# Designing an antibody Fv against a DUF5666 domain

The target is a DUF5666 domain-containing protein from an Acidobacteriota bacterium.

Target sequence: MLLPAVAAAHGGMREIRGTIQKVDTDSVIVKRVDGNIEAVQLTPSTTYKVGNAAGSRRDLRAGSRVVVHFGRDGKALEIHLPPRK

Starting Fv, numbered sequentially along each chain: VH: QVQLQQSGAELVRPGTSVKVSCKASGYTFTDYYMQWIKQRPGQGLEWIGVISPDDGDTDYNANFKGKATLTADKSSSIVYMQLSSLTSDDSAVYFCARAKDWFDAIFDYWGQGTTLTVSS VL: DVVMTQTPLSLPVSLGDQASISCSSSQSSFDSDLSGLLHWYLQKPGQSPKLLIYKASNRASGVPDRFSGSGSGTYFTLKISRVEAEDLGVYFCSQAYSTKRTFGGGTKLEIK

Backbone model:
């Protein structure tokens, strides 16, 4: 099961929280809660959650709160978004 | 004025279920997420889970998966927490608390607490 | 798994004293977001917790300016410049990490 293995793999890995500023083809630009801007690289293996449900890259929106869990390669392993309103 | 009014104390037997309510007033119910927190004497505070009242989506602390079930009724502005298969370890005070952000632990208003006693 | 450690567990004071309570996270110090994730609550006897400080240093509405929060990385401090009787109770720090919200074990502020 890919989702359980991904969740277990990112326990203790780097995580950032913030607000999406821009969605690019292969990256998402995040303004972190500390105010710094970070470009987050996306991969074909990056997974997405919307609330507790499976999501997709199409759920990324500028202005949305976001949590990014990074993999060992420094690229997004999993991206969490709030439930849709 | 924001208010979270919880249902009253419960005295129940082991192996049963209980449903605790948290009625919100003084704000737009669907603009905030509702959290639940357990406090046993001498054990501190333990986060149970969160519900989005707008669509009913939930996320739970792994320790409470299968134990707690959160639901919301938009028309009445009430969040419910059901606890199942009760044991003495479930005896605690339970608080609801609202948060603006799904991911943070900023709980700006809390209910008054509901005492649950599970005794044989 | 993130562990939030508070020190001291019990802090006896005289009224008018300065009090200092610390909270540290077992999360890596390379996470630059931690100050935006760390909050403080006060639970007075017989009451529910109330938000005191959010995002390490911001006072919640109605919180007196004798309360101040500071810190960065994984180590945070709550200070009370002159303790008053209404400040007595248990102080908790909290942090969100991964899919969990974690509380410190609490610090009881009490009169000598």
């Amino acid at each position: 099961m890919l989702l359980p293995a991904v969740a277990a793999a990112h326990g203790g890995m780097r995580e950032i929280r913030g607000t999406i500023q821009k969605v690019d083809t292969d990256s998402v630009i995040v303004k972190r809660v500390d105010g710094n801007i970070e470009a987050v690289q996306l991969t074909p293996s990056t997974t997405y959650k919307v609330g507790n449900a499976a999501g997709s890259r199409r759920d990324l929106r500028a202005g949305s709160r976001v949590v990014v869990h990074f993999g060992r390669d420094g690229k997004a392993l999993e991206i969490h978004l709030p439930p849709r309103k | 004025q924001v208010q979270l009014q919880q249902s009253g104390a419960e005295l129940v037997r082991p192996g049963t279920s209980v449903k605790v309510s948290c009625k919100a007033s003084g704000y737009t119910f669907t603009d905030y997420y509702m959290q639940w927190i357990k406090q046993r004497p001498g054990q501190g505070l333990e986060w149970i889970g969160v519900i989005s009242p707008d669509d009913g989506d939930t996320d739970y602390n792994a320790n409470f998966k299968g134990k707690a079930t959160l639901t919301a009724d938009k028309s009445s502005s009430i969040v419910y927490m059901q606890l199942s298969s009760l044991t003495s370890d479930d005896s605690a005070v339970y608080f609801c608390a609202r948060a603006k952000d799904w991911f943070d632990a900023i709980f700006d208003y809390w209910g008054q607490g509901t005492t649950l006693t599970v005794s044989s | 798994d993130v562990v939030m450690t508070q020190t001291p567990l019990s802090l006896p004071v005289s009224l008018g004293d300065q009090a200092s309570i610390s909270c540290s996270s077992s999360q890596s110090s390379f996470d630059s977001d931690l100050s935006g994730l760390l909050h403080w609550y006060l639970q007075k006897p017989g009451q529910s917790p109330k938000l005191l400080i959010y995002k390490a240093s911001n006072r919640a509405s109605g919180v007196p300016d004798r309360f101040s929060g500071s810190g960065s990385g994984t180590y945070f401090t709550l200070k009370i410049s002159r303790v008053e009787a209404e400040d007595l109770g248990v102080y908790f720090c909290s942090q969100a990490y991964s899919t969990k919200r974690t509380f410190g074990g609490g610090t009881k502020l009490e009169i000598k």

All structures and outcomes here are computed predictions, and none has been checked by experiment.

## VH and the target's C-terminal end

Round 1. Does VH S52L outperform the starting design in binding the target?

Prediction: No, it underperforms badly. VH S52, in CDR-H2, rests against target P83. Leucine might seem a natural partner for proline, but the variant finds no reliable binding position. There may be too little room for it. The starting design remains our working design.

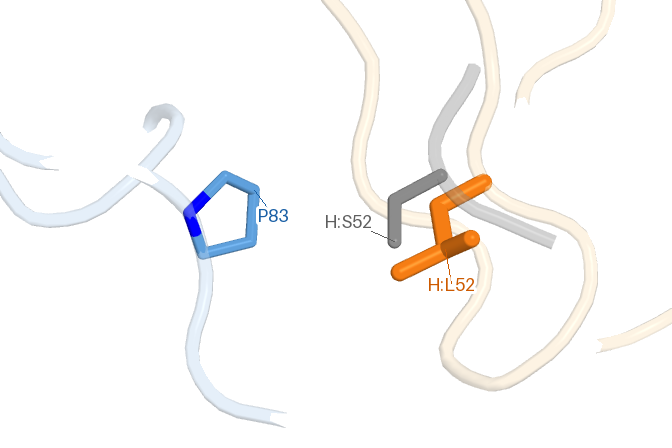
VH S52L beside target P83, with the old side chain gray, the new one orange and the target blue. Dashes in these pictures mark polar contacts in a single prediction; the text goes by what most predictions agree on, which may be fewer bonds.

Round 2. Does VH Y33V compromise binding relative to the working design?

Prediction: Yes, severely. In CDR-H1, the tyrosine lies against target P83 and K85, and with valine the complex cannot be placed with any certainty. An aromatic ring offers proline a broad, flat surface that short valine probably cannot replace. Tyrosine stays.

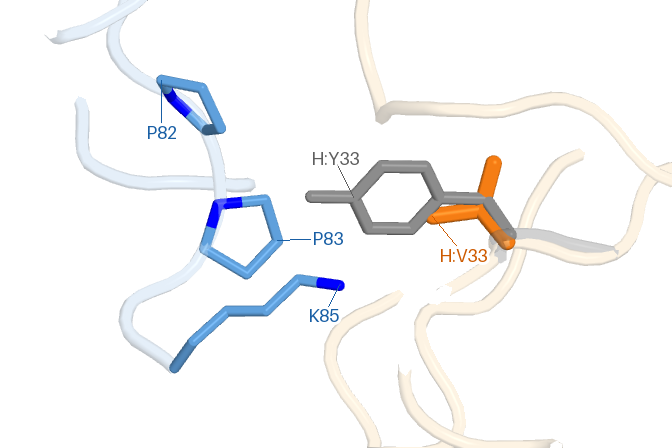
VH Y33V laid onto the earlier design's pose, with target P82, P83 and K85.

Round 3. Does VH Y32H, one position over, hurt binding?

Prediction: No, binding is essentially unchanged. Either ring only grazes target K85, and losing the nearby hydrogen bond from the VH T30 backbone to K85 has no evident cost. Neighbours in a loop can matter very differently. The mutation is not kept.

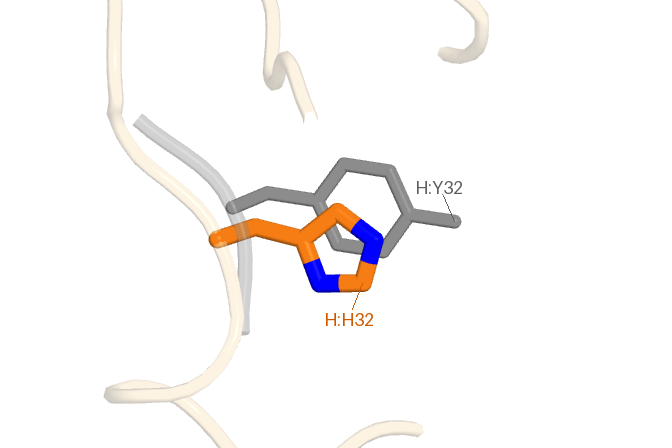
VH Y32H, with no target residue near enough to be drawn.

## The loops around the target's strands

Round 4. Is VL S98D likely to strengthen binding?

Prediction: Yes, likely. This CDR-L3 serine uses its backbone to hydrogen-bond with target E15 and R17. Aspartate instead bonds to target H69 and H80 and sits against H80, while VH D57 loses touch with target P83. A carboxylate is a good acceptor for histidine's ring NH, which plausibly explains the gain. VL S98D joins the working design.

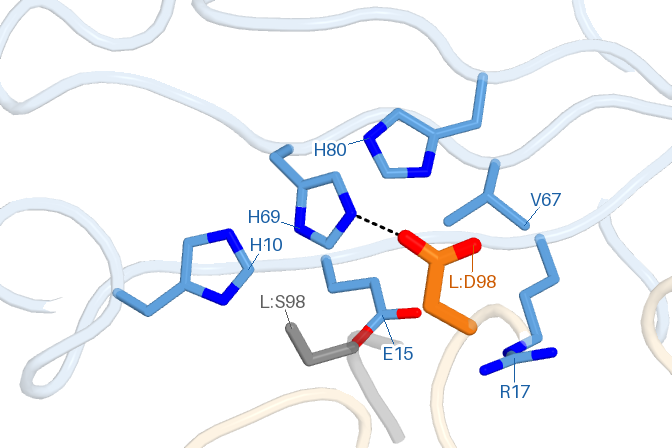
VL S98D with target E15, R17, H69 and H80.

Round 5. Does VL S29I bind better than the working design?

Prediction: No, it is on par. The serine, in CDR-L1, brushes target G12, and isoleucine finds no lasting partner. The VL A96 backbone gains a hydrogen bond to target R17, but VL D98 lets go of target H80, and the VH D31 backbone of target K85. With nothing to cover, the added hydrophobic surface apparently earns nothing. We keep serine.

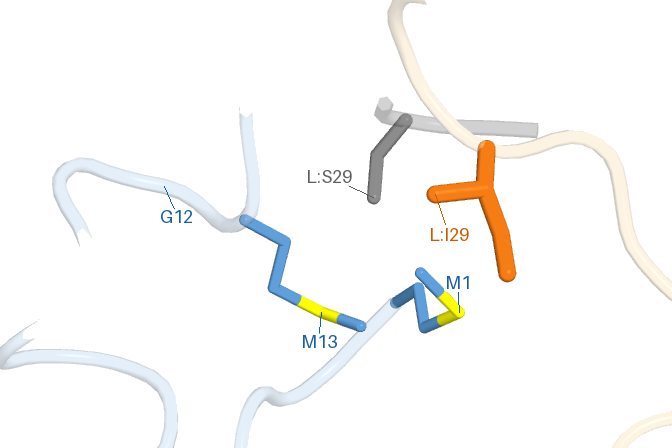
VL S29I near target M1, G12 and M13.

Round 6. Does VH F103I compromise binding?

Prediction: Yes, drastically. This CDR-H3 phenylalanine nestles among target R65, V67, H80, L81 and P82, and without it no dependable complex emerges. Isoleucine is also hydrophobic, so the patch seems to need the ring's size and flat shape. Phenylalanine stays.

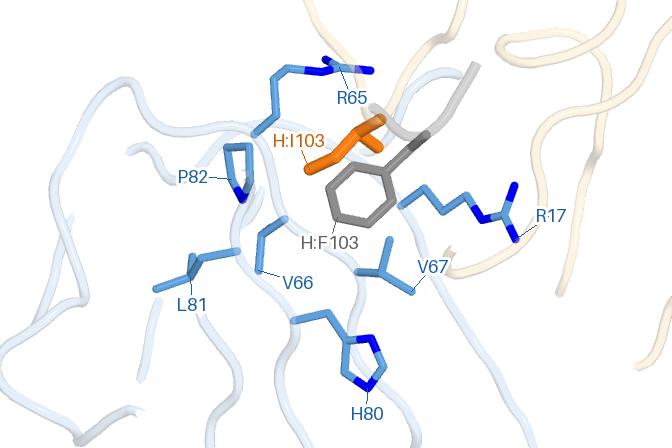
VH F103I with target R65, V67, H80, L81 and P82.

Round 7. Does VL L37I hurt binding?

Prediction: No, it helps. Both isomers lie against target R17 from CDR-L1, so the contact changes are elsewhere. The VL A96 backbone gains a hydrogen bond to R17, and VL Y97 gains one to the target M13 backbone. Meanwhile VH W102 leaves target P82 and VL D98 leaves target H80. Branching nearer the backbone may seat the loops better, but this mixed exchange does not clearly explain the gain. VL L37I is carried forward.

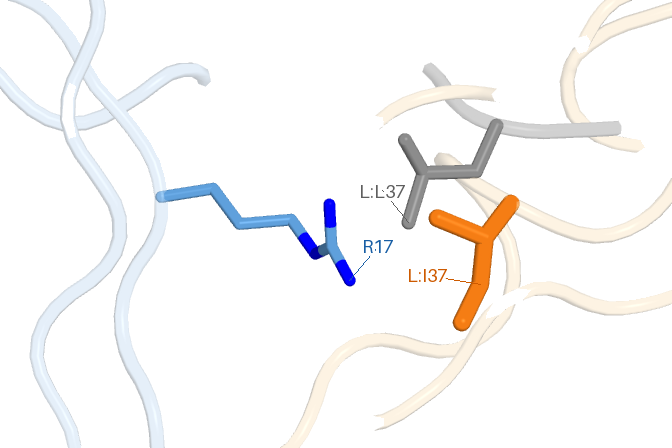
VL L37I against target R17.

Round 8. Is VL I37W likely to strengthen binding?

Prediction: No, it probably weakens it a great deal. Tryptophan keeps the contact with target R17 and also reaches E15. However, VL Y97 loses its bond to target M13, and VH D59 parts from target N52. The large ring may push the rest of the interface out of alignment. Isoleucine stays.

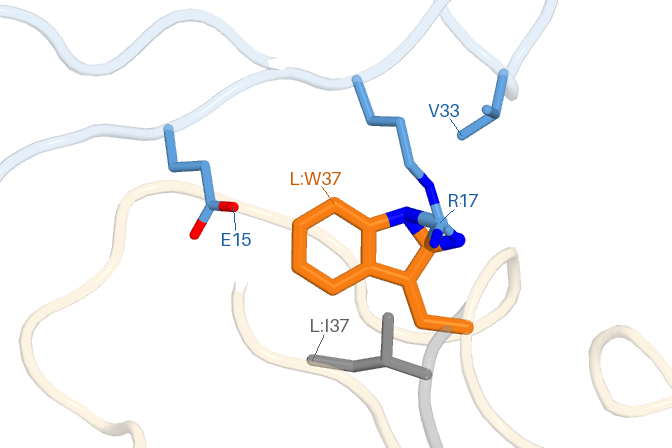
VL I37W with target E15, R17 and V33.

## CDR-H2 and the VL loops

Round 9. Does VH S52N outperform the working design?

Prediction: No, it underperforms. Asparagine still meets target P83, but VH D57 loses contact with target G51, and VH D104 loses its salt bridge to target R17. Both a polar and a hydrophobic replacement have now fared worse than serine, which points to size as the constraint. Serine stays.

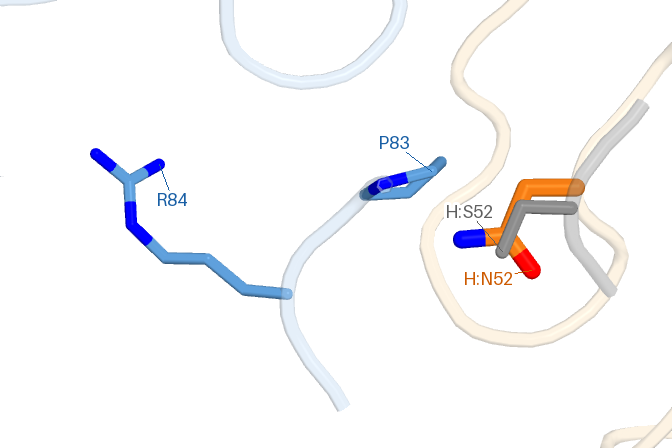
VH S52N beside target P83 and R84.

Round 10. Does VL I37R compromise binding?

Prediction: Yes, heavily. The binder shifts, and the arginine abandons target R17 for a salt bridge with target D24 and a hydrogen bond to the V23 backbone. VH D104 loses its salt bridges to target R17 and R65, and VH D59 comes away from target N52. A long positive side chain is presumably a poor neighbour for R17, and the new ion pair does not compensate. We keep isoleucine.

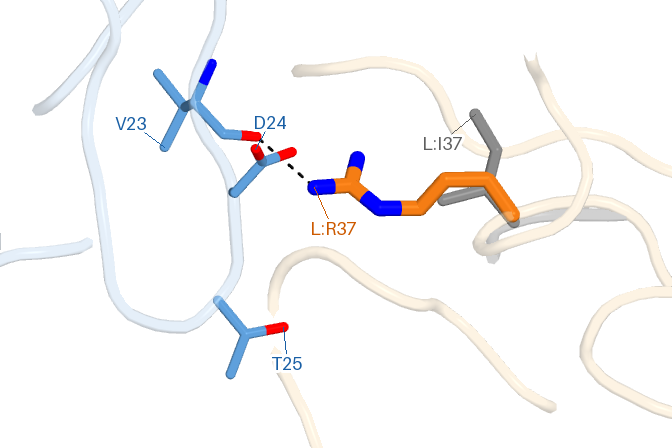
VL I37R with target V23, D24 and T25, the old binder laid onto the new pose.

Round 11. Does VL Y97N hurt binding?

Prediction: No, it helps. The CDR-L3 tyrosine lies against target G11 and E15 and hydrogen-bonds to the M13 backbone, whereas asparagine only skims E15 and R17. Elsewhere, VH W102 regains target P82, VL D98 regains its bond to target H80, and VL F30 meets target R14. In exchange, VH F103 and VH D104 lose polar links to target R17, and VH D59 loses contact with target N52. The smaller residue may let other parts of the binder settle more closely. VL Y97N joins the working design.

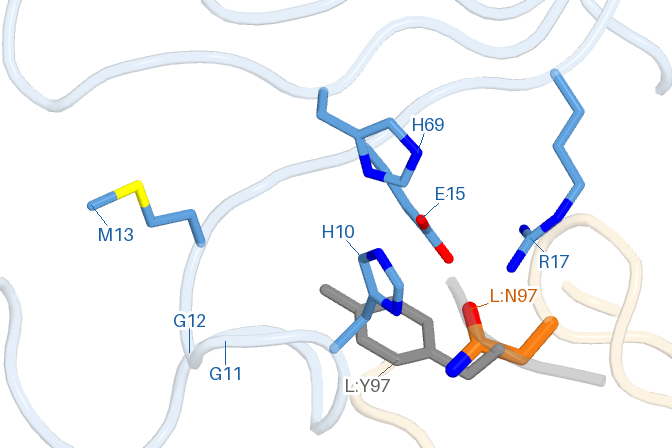
VL Y97N with target G11, M13, E15 and R17.

Round 12. Is VL G36R likely to strengthen binding?

Prediction: No, it probably weakens it sharply. This CDR-L1 glycine has no stable target contact. Arginine lies against target V33 and hydrogen-bonds to its backbone, and VH D104 gains a salt bridge to target R65. These gains do not explain the decline. Perhaps the loop needs glycine's flexibility, or the positive charge is unwelcome near the target's arginines. Glycine stays.

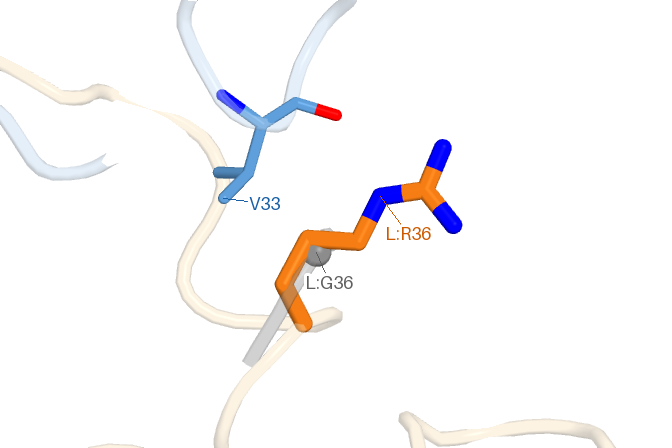
VL G36R beside target V33.

Round 13. Does VH D59I bind better than the working design?

Prediction: No, the two are about level. In CDR-H2, isoleucine turns a glancing touch on target N52 into a fuller contact. VH F103 also reaches target V66, and VH D104 forms a salt bridge with target R65. Covering a polar loop residue with a hydrophobic one may simply be worth little. The mutation is set aside.

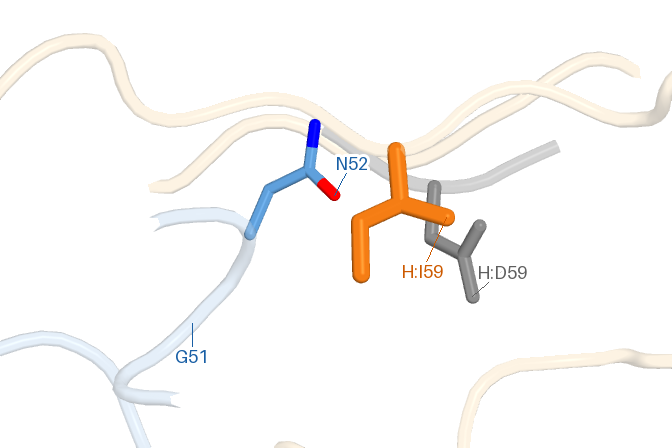
VH D59I with target G51 and N52.

Round 14. Does VL D98G compromise binding?

Prediction: Yes, greatly. By now the aspartate sits against target V67, H69 and H80 and hydrogen-bonds to both histidines. Glycine offers only a backbone bond to target R17. New backbone bonds from VH T30 to target K85 and from VH F103 to R17 do not make up the loss. Together with round 4, this suggests that the carboxylate itself matters. Aspartate stays.

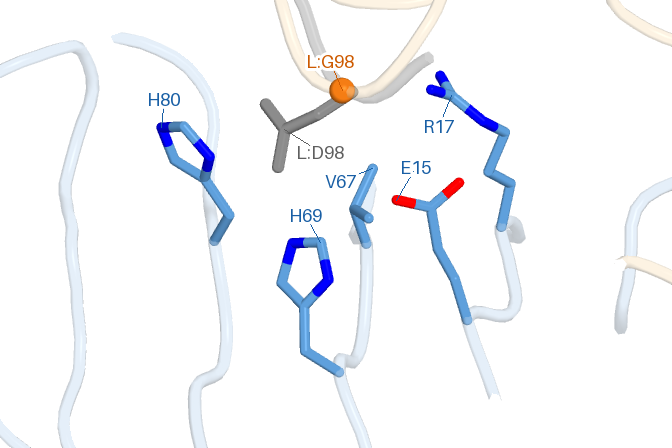
VL D98G with target R17, V67, H69 and H80.

## Along CDR-L1

Round 15. Does VL S28N hurt binding?

Prediction: No, binding is essentially unchanged. Neither serine nor asparagine holds a contact with the target, and VL F30 slips off target R14 without apparent penalty. A polar swap away from the contact surface seems to matter little. We keep serine.

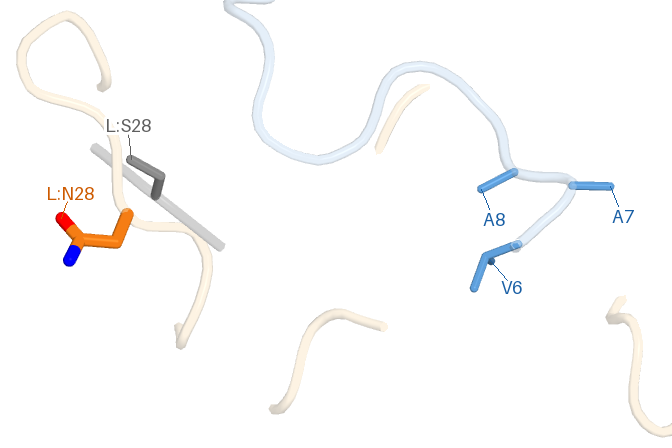
VL S28N near target V6, A7 and A8.

Round 16. Is VL S32E likely to strengthen binding?

Prediction: Yes, likely. The serine has no regular partner, but glutamate lies against target I16 and R32 and forms a salt bridge with target R17. Its neighbours engage too: VL D31 pairs with target R32, and the VL D33 backbone bonds to target D34. The VH F103 backbone also gains a bond to target R65. A long acidic side chain suits these arginines, apparently enough to outweigh the like charge of nearby target D34. VL S32E is kept.

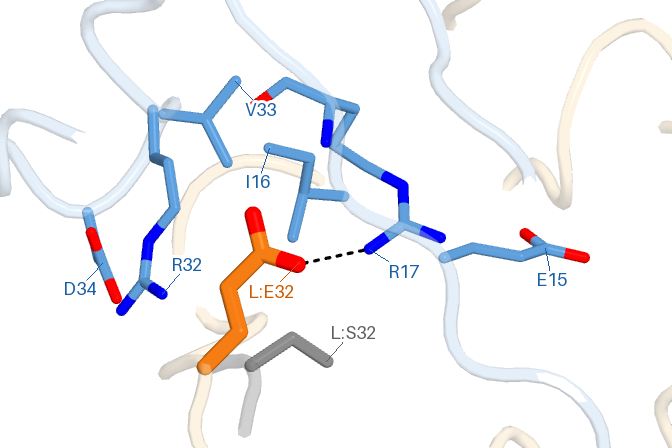
VL S32E with target I16, R17, R32 and D34.

## What the target wants from a binder

The best design carries VL S32E+L37I+Y97N+S98D, with VH unchanged. It is predicted to bind far better than the starting design, and its interface is modelled with confidence.

Final sequence: VH: QVQLQQSGAELVRPGTSVKVSCKASGYTFTDYYMQWIKQRPGQGLEWIGVISPDDGDTDYNANFKGKATLTADKSSSIVYMQLSSLTSDDSAVYFCARAKDWFDAIFDYWGQGTTLTVSS VL: DVVMTQTPLSLPVSLGDQASISCSSSQSSFDEDLSGILHWYLQKPGQSPKLLIYKASNRASGVPDRFSGSGSGTYFTLKISRVEAEDLGVYFCSQANDTKRTFGGGTKLEIK

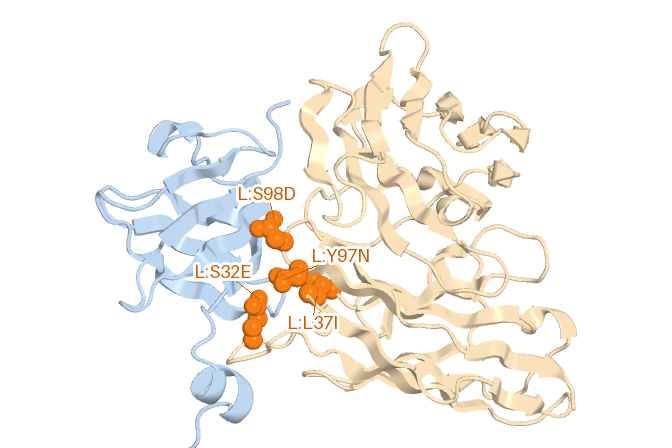
The whole final complex, with the target pale blue, the binder pale orange and the side chains that differ from the start as orange spheres.

On the VH side, the predictions favor aromatic rings: VH F103 in the patch around target V67, H80, L81 and P82, and VH Y33 against target P83. They also favor a small residue at VH 52, beside that same proline. VH W102 on target P82 and P83, VH D57 and T58 on target N52, and VH D101 paired with target R65 complete this side, though none was varied.

On the VL side, they favor acids placed where the target can answer them: VL D98 at target H69 and H80, and VL E32 at target R17, supported by the unvaried VL D31 at target R14 and R32. Compact isoleucine does best of the residues tried at VL 37, and asparagine does better than tyrosine at VL 97.

The predictions argue against trading the rings of VH Y33 or F103 for aliphatic side chains, enlarging VH S52, stripping the side chain from VL D98, or placing arginine at VL 36 or 37 or tryptophan at VL 37. The swaps tried at VH 32, VH 59, VL 28 and VL 29 make little difference. Added contacts alone are a poor guide, so judge each mutation by how the whole modelled interface responds.